Designing a minibinder against a phage tail assembly chaperone

We start from a 94-residue minibinder that rests its first two helices against a tail assembly chaperone from an unclassified member of the Caudoviricetes. Every structure and binding outcome here is a computed prediction about the interface, with no experiment behind it.

The target, possibly one domain of the protein: MPKHTLAKEFSFEDQKITEINLDLDSLTGRDISEVKRQWAAEGNFSPMPSTDVDFCAMLAAKASNLPIELIQALPAKEYTKIAQAVSNFFERIGLKVADPSKEVRSAALNLARARTYTPIPYWMTMPLVELIDFLSDIQEAERKKPK

The starting design: SNPYAQYFPEPQDAANFAIYKPVADRYIRRGRRLRRDFDAADPDDRREMRRLYRRARRLIRRLISFLEQFRSFWLSAGQPENAEELRREIARLR

Structure prediction before any mutation:
Amino acid sequence: MPKHTLAKEFSFEDQKITEINLDLDSLTGRDISEVKRQWAAEGNFSPMPSTDVDFCAMLAAKASNLPIELIQALPAKEYTKIAQAVSNFFERIGLKVADPSKEVRSAALNLARARTYTPIPYWMTMPLVELIDFLSDIQEAERKKPK
Amino acid sequence: SNPYAQYFPEPQDAANFAIYKPVADRYIRRGRRLRRDFDAADPDDRREMRRLYRRARRLIRRLISFLEQFRSFWLSAGQPENAEELRREIARLR
């Protein structure tokens, strides 16, 4: 679990904070969808949300199980570093794309159709890293099928 | 020392709760301030009333988002009764 250690102890509402635990590997397609909805409702738009600092910061709040209000109160350098960690995670798992929420929903649909008795909500609650691994396994199996 | 440590088996959950609680208290204060501003406003001042309604919509949206996060925290902390209470509060706000 990646740990982000703050350069200086940070005080938030009389609480002393020295580190933020980003469990990025626990993020799910539902998390992306919820953040996209909330982020868009605030009037935000980006052609590539996975590089948007504010979008990534909202996902960091989910990954750390901390309120977004704490993340938004951090010094700008820390805020940017945390958002960059999320953006780097998207690059690592291949979701640094124009619409990561759509890509995850498309993957969930394909897996639901390929695995006939497993509904889309199951795939949408799966950690993204596991979902991507399953998708890769299915694609590999389809390549090897006789014609 | 964390004053909530006795209520959470996992130390990280107590630490996270210590951050969620003052944010919840801040939302309560903001709601009370907004109510006072509505009570003081001239209902015939259309510009002021539009500003207050926009402010209320933003506050309610942010509060629902916060409560959804807080509900998820209670679930992750193994306290589903608290999470259910927040689900009911979210439903009332929508």

The binder's first helix lies across the target's strand residues Phe12, Gln15 and Ile17, and its loop from Asn65 to Pro67. The second helix meets that same loop and the target helix bearing Arg37, Gln38 and Ala41. Each trial edits the running best, which at first is this design.

Trial 1. We begin with valine in place of Asn16, a first-helix residue that hydrogen-bonds to the backbone of target Asn65 and leans on Leu66. Given this edit, the model would expect diminished binding, so asparagine stays. Valine finds no lasting contact, probably because it cannot supply that hydrogen bond. Elsewhere, binder Gln69 trades its packing against target Pro67 for a bond to the Ala61 backbone, and binder Glu68 nears the like-charged target Glu34.

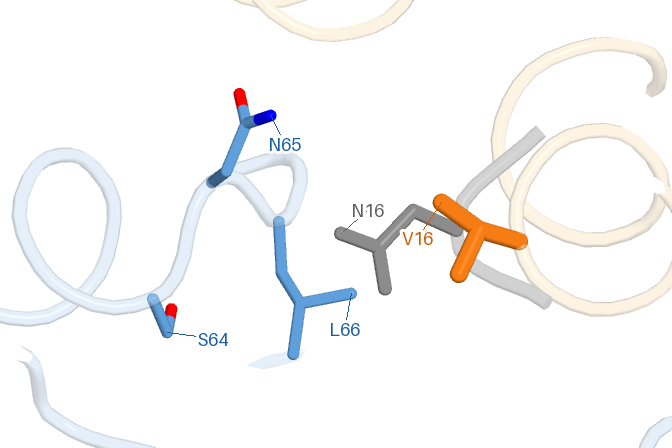
Valine (orange) in place of Asn16 (gray), with target Ser64, Asn65 and Leu66 (blue). Throughout, dashed lines are the polar contacts of just the one model drawn; the text goes by what most predictions agree on, which may be fewer bonds.

Trial 2. Next is histidine in place of Tyr20, which hydrogen-bonds to target Asn65 and lies along the loop through Pro67. Introduced into the running best, it produces a large predicted loss in binding, and is dropped. The model cannot place this variant reliably. Perhaps a shorter side chain cannot both cover the loop and reach Asn65.

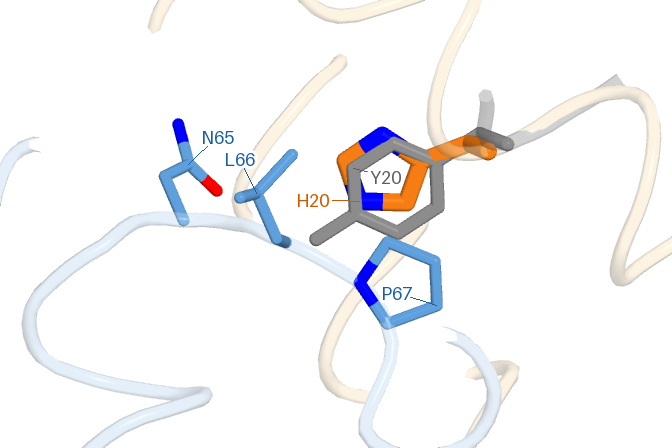
Histidine in place of Tyr20, overlaid on the earlier pose, with target Asn65, Leu66 and Pro67.

Trial 3. Now take arginine in place of Ile19, which nestles among target Phe12, Ile17, Pro67 and Leu70. The prediction is a much looser binder than the running best, so isoleucine remains. No dependable arrangement emerges, and a long, charged side chain presumably fits this hydrophobic patch poorly.

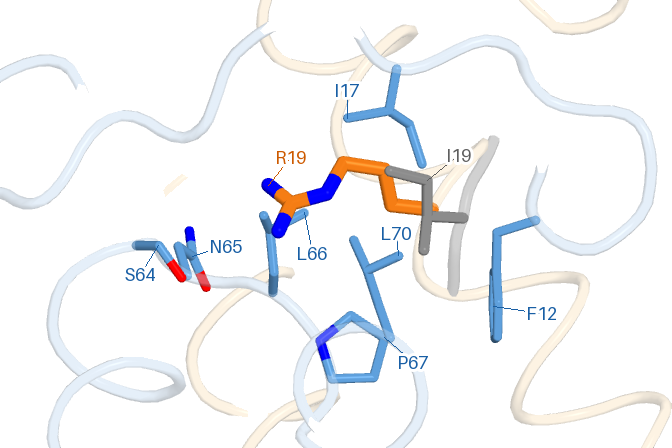
Arginine in place of Ile19, overlaid on the earlier pose, with target Phe12, Ile17, Pro67 and Leu70.

Trial 4. On the second helix comes alanine in place of Arg61, which rests against target Ala41. If you make this edit, predicted binding goes down, so it is not kept. Alanine only grazes Ala41, while binder Asn16 and Ile19 lose their packing against target Leu66 and Ile17, respectively. Arginine's long stem may help seat the binder as a whole.

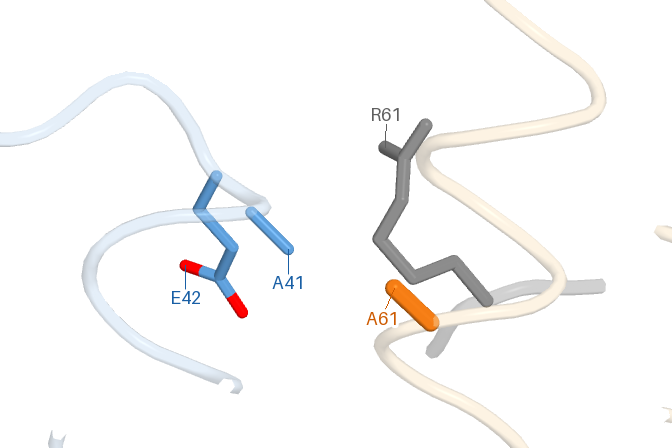
Alanine in place of Arg61, with target Ala41 and Glu42.

Trial 5. Consider tyrosine in place of Arg26, the salt-bridge partner of target Glu13. Given tyrosine, the model would expect greatly diminished binding, and arginine stays. The variant's position on the target is uncertain, but losing the positive charge opposite Glu13 is a plausible cause.

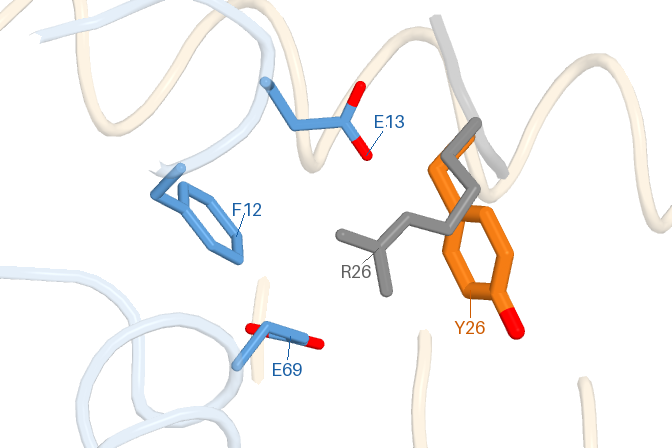
Tyrosine in place of Arg26, overlaid on the earlier pose, with target Phe12, Glu13 and Glu69.

Trial 6. Here we have tyrosine in place of Phe73, a second-helix residue that just brushes target Asn65. In the running best, this produces a steep loss in modelled binding, and is set aside. There is no trustworthy pose, and so light a contact does not explain the result. The space around the ring may suit phenylalanine quite specifically.

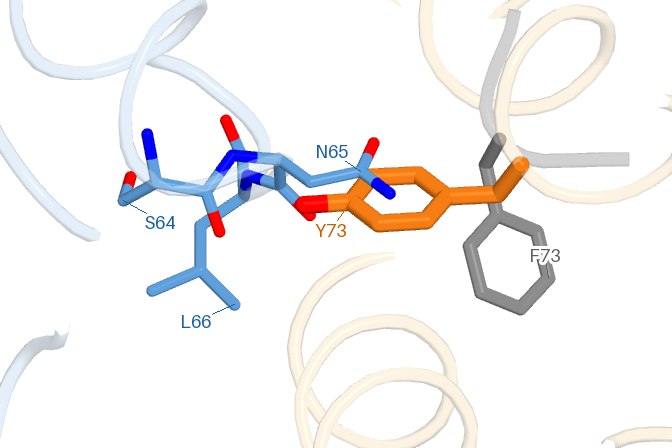
Tyrosine in place of Phe73, overlaid on the earlier pose, with target Ser64, Asn65 and Leu66.

Trial 7. One position along is tyrosine in place of Trp74, which has no persistent contact with the target. This binder is predicted to be tighter, and becomes the running best. Tyrosine makes no lasting contact either, so the interface offers no explanation. The smaller ring might sit better within the binder itself.

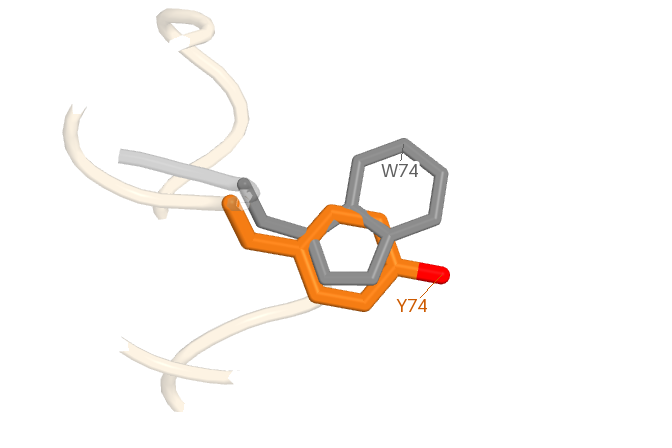
Tyrosine in place of Trp74, with no target residue near enough to show.

Trial 8. With Tyr74 carried forward, we come to leucine in place of Phe73, whose ring now lies against target Asn65. Make this edit, and computed binding goes far down, so phenylalanine stays. The model settles on no convincing complex. Taken with trial 6, this suggests that neither hydrophobicity nor an aromatic ring alone is enough, and that exact shape matters.

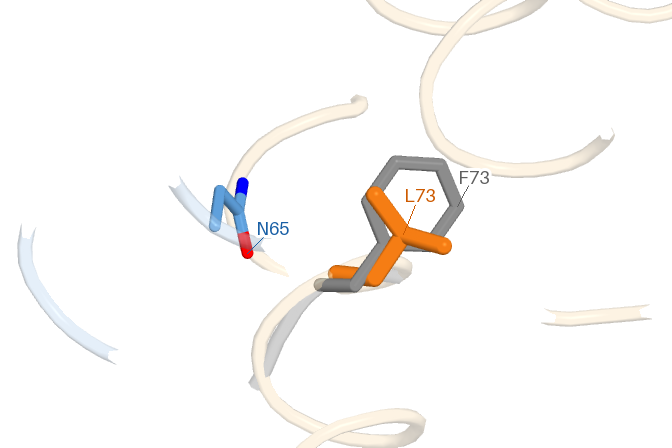
Leucine in place of Phe73, overlaid on the earlier pose, with target Asn65.

Trial 9. Next comes aspartate in place of Gln69, which hydrogen-bonds to the target backbone at Leu66 and Ile68 and touches Pro67. Given aspartate, we would expect from the model much weaker binding, and the edit is discarded. Its contacts cannot be read reliably. Aspartate is shorter and lacks the amide's hydrogen-bond donor, so it probably cannot bridge that backbone.

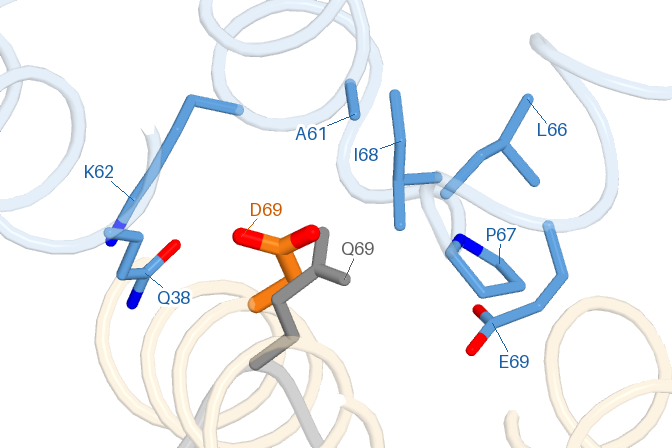
Aspartate in place of Gln69, overlaid on the earlier pose, with target Leu66, Pro67 and Ile68.

Trial 10. Now we have threonine in place of Tyr20, which still covers the target loop and bonds to the Asn65 backbone. Introduced into the running best, it brings a large predicted loss in binding, so tyrosine remains. No clear docking emerges. Threonine retains a hydroxyl but, like histidine, seems to lack the necessary reach and surface.

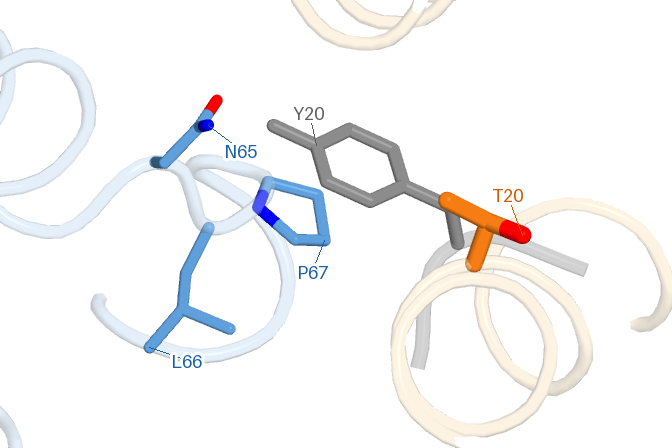
Threonine in place of Tyr20, overlaid on the earlier pose, with target Asn65, Leu66 and Pro67.

Trial 11. Take glycine in place of Ser76, which hydrogen-bonds to target Asn65. The modelled binder is far looser than the running best, and serine stays. The variant has no assured placement. Glycine removes the hydroxyl and tends to destabilize helices, and either effect could be responsible.

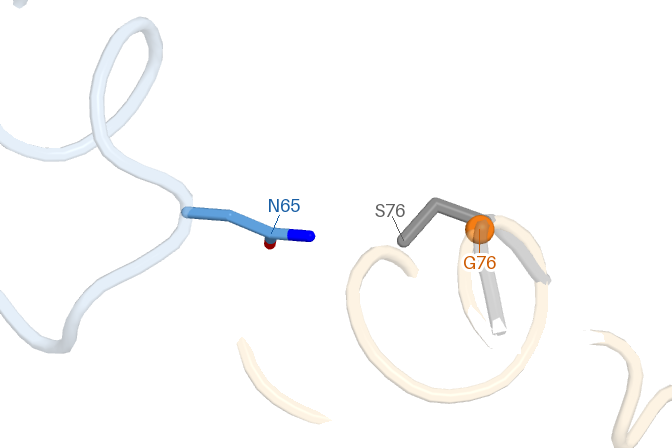
Glycine in place of Ser76, overlaid on the earlier pose, with target Asn65.

Trial 12. We turn to tyrosine in place of Gln69, the residue linking to the target backbone on either side of Pro67. If you make this edit, predicted binding drops sharply, so glutamine is retained. Again the pose is unresolved. With both a shorter and a bulkier replacement faring badly, the site appears to need glutamine's length and amide.

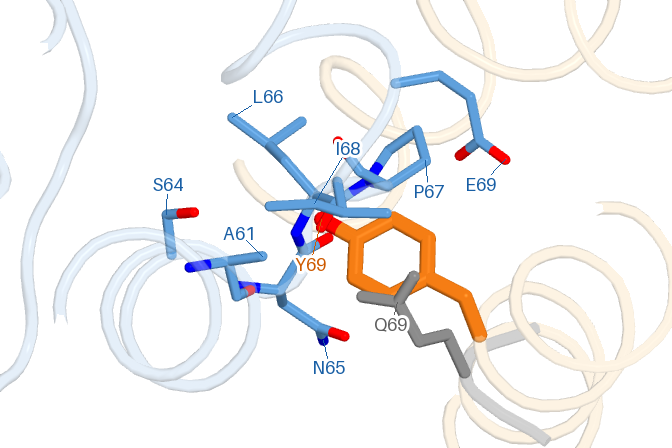
Tyrosine in place of Gln69, overlaid on the earlier pose, with target Leu66, Pro67 and Ile68.

Trial 13. Back on the first helix is histidine in place of Ala18, which sits against target Gln15. Given histidine, the model would expect severely diminished binding, and alanine stays. We get no reliable complex to inspect, but a ring may be too large for the gap beside this strand.

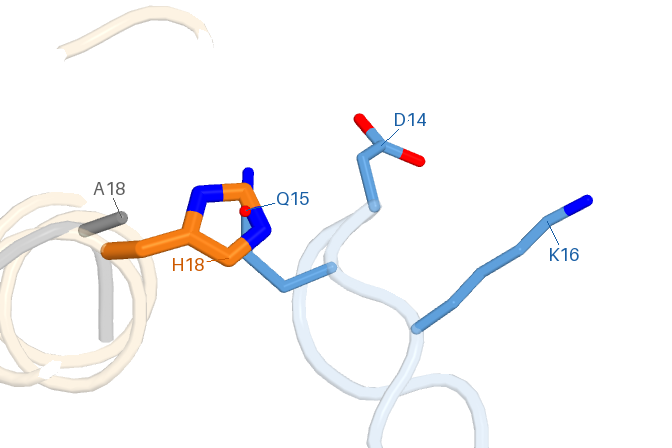
Histidine in place of Ala18, overlaid on the earlier pose, with target Asp14, Gln15 and Lys16.

Trial 14. Beside it comes phenylalanine in place of Ile19, which now touches target Phe12, Gln15, Ile17, Leu66, Pro67 and Leu70. Put into the running best, it produces a heavy loss in computed binding, and is dropped. The model cannot say where this variant sits. Since a hydrophobic ring fares poorly just as arginine does, the patch probably selects for size and shape too.

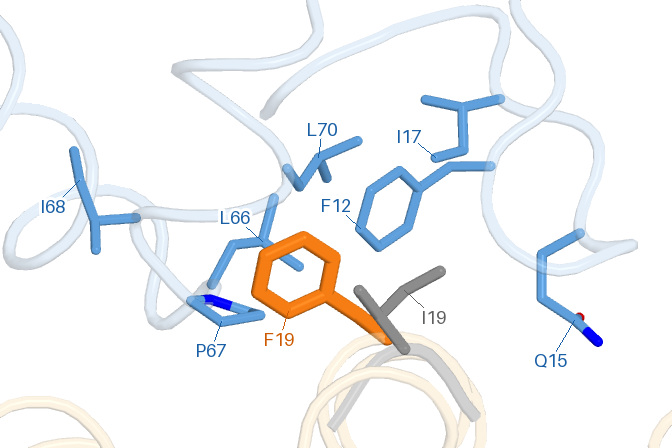
Phenylalanine in place of Ile19, overlaid on the earlier pose, with target Phe12, Ile17, Pro67 and Leu70.

Trial 15. Consider glutamine in place of Arg62, which forms a salt bridge with Glu42 on the target helix. The predicted binder is much looser than the running best, so arginine remains. Without a secure pose, we can only infer that a neutral amide is a poor substitute for the charge pair.

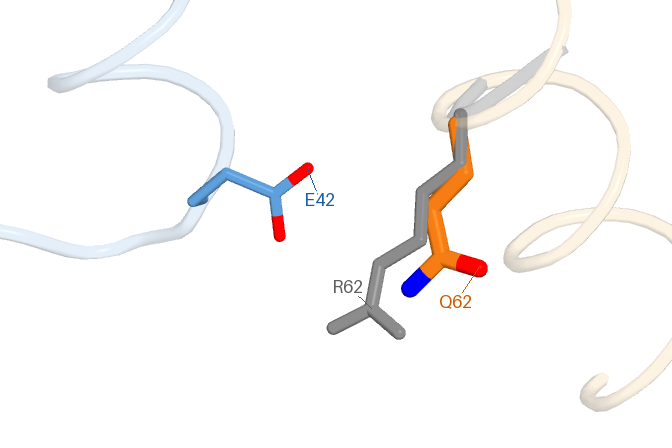
Glutamine in place of Arg62, overlaid on the earlier pose, with target Glu42.

Trial 16. Next is alanine in place of Pro22, a first-helix residue resting against target Glu13. If you make this edit, predicted binding goes up, and we have a new running best. Alanine keeps that contact, binder Arg29 gains a salt bridge to Glu13, and binder Arg26 settles against target Phe12, although binder Gln69 loses its bond to the target's Leu66 backbone. Removing proline may let the helix adopt a more regular shape that presents its arginines better.

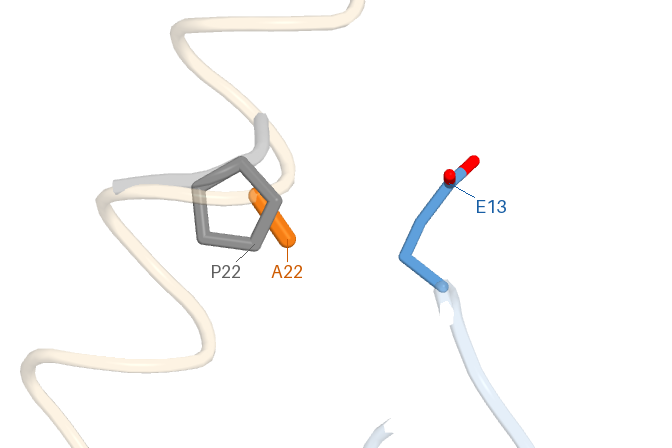
Alanine in place of Pro22, with target Glu13.

Trial 17. Now take arginine in place of Ser65, which hydrogen-bonds to target Gln38. Given arginine, the model would expect improved binding, and the edit is kept. The new side chain lies against target Gln38 and Ile68 and forms salt bridges with Glu42 and Glu69. Binder Arg61 and Arg62 gain packing against target Ala41 and Glu42, respectively, and binder Tyr20 regains a hydrogen bond to target Asn65. Arginine probably reaches acidic groups that serine cannot.

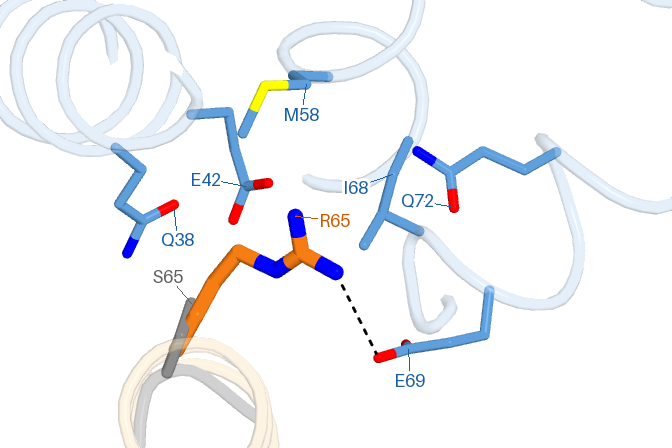
Arginine in place of Ser65, with target Gln38, Glu42, Ile68 and Glu69.

The best design overall carries tyrosine in place of Trp74, alanine in place of Pro22 and arginine in place of Ser65. It is predicted to bind far better than the start, with a confidently modelled interface.

Its sequence: SNPYAQYFPEPQDAANFAIYKAVADRYIRRGRRLRRDFDAADPDDRREMRRLYRRARRLIRRLIRFLEQFRSFYLSAGQPENAEELRREIARLR

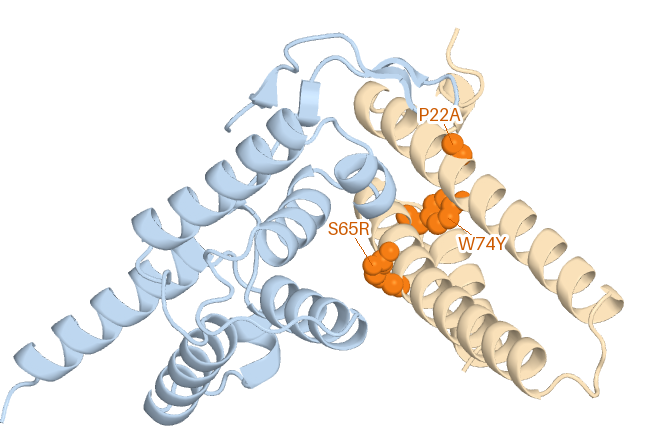
The whole final complex, with the target pale blue, the binder pale orange and the side chains that differ from the start as orange spheres.

So what does this target want? At the centre, the predictions favor a compact, branched hydrophobe, binder Ile19, against target Phe12, Ile17 and Leu70, with a small Ala18 alongside. Around the target's Asn65 to Pro67 loop, they favor the binder's amides Asn16 and Gln69 for backbone hydrogen bonds, the rings of Tyr20 and Phe73, and the hydroxyl of Ser76.

On the flanks they favor long, positive side chains: binder Arg26 and Arg29 facing target Glu13, and binder Arg61, Arg62 and Arg65 facing target Glu42, with Arg65 also reaching target Glu69. They also prefer alanine to proline at binder position 22 and, for reasons the contacts leave open, tyrosine at 74. What they advise against is adding bulk at 18 or 19, shortening Tyr20, altering Phe73, giving up the hydrogen bonds to the loop, or removing the arginines that face the target's glutamates.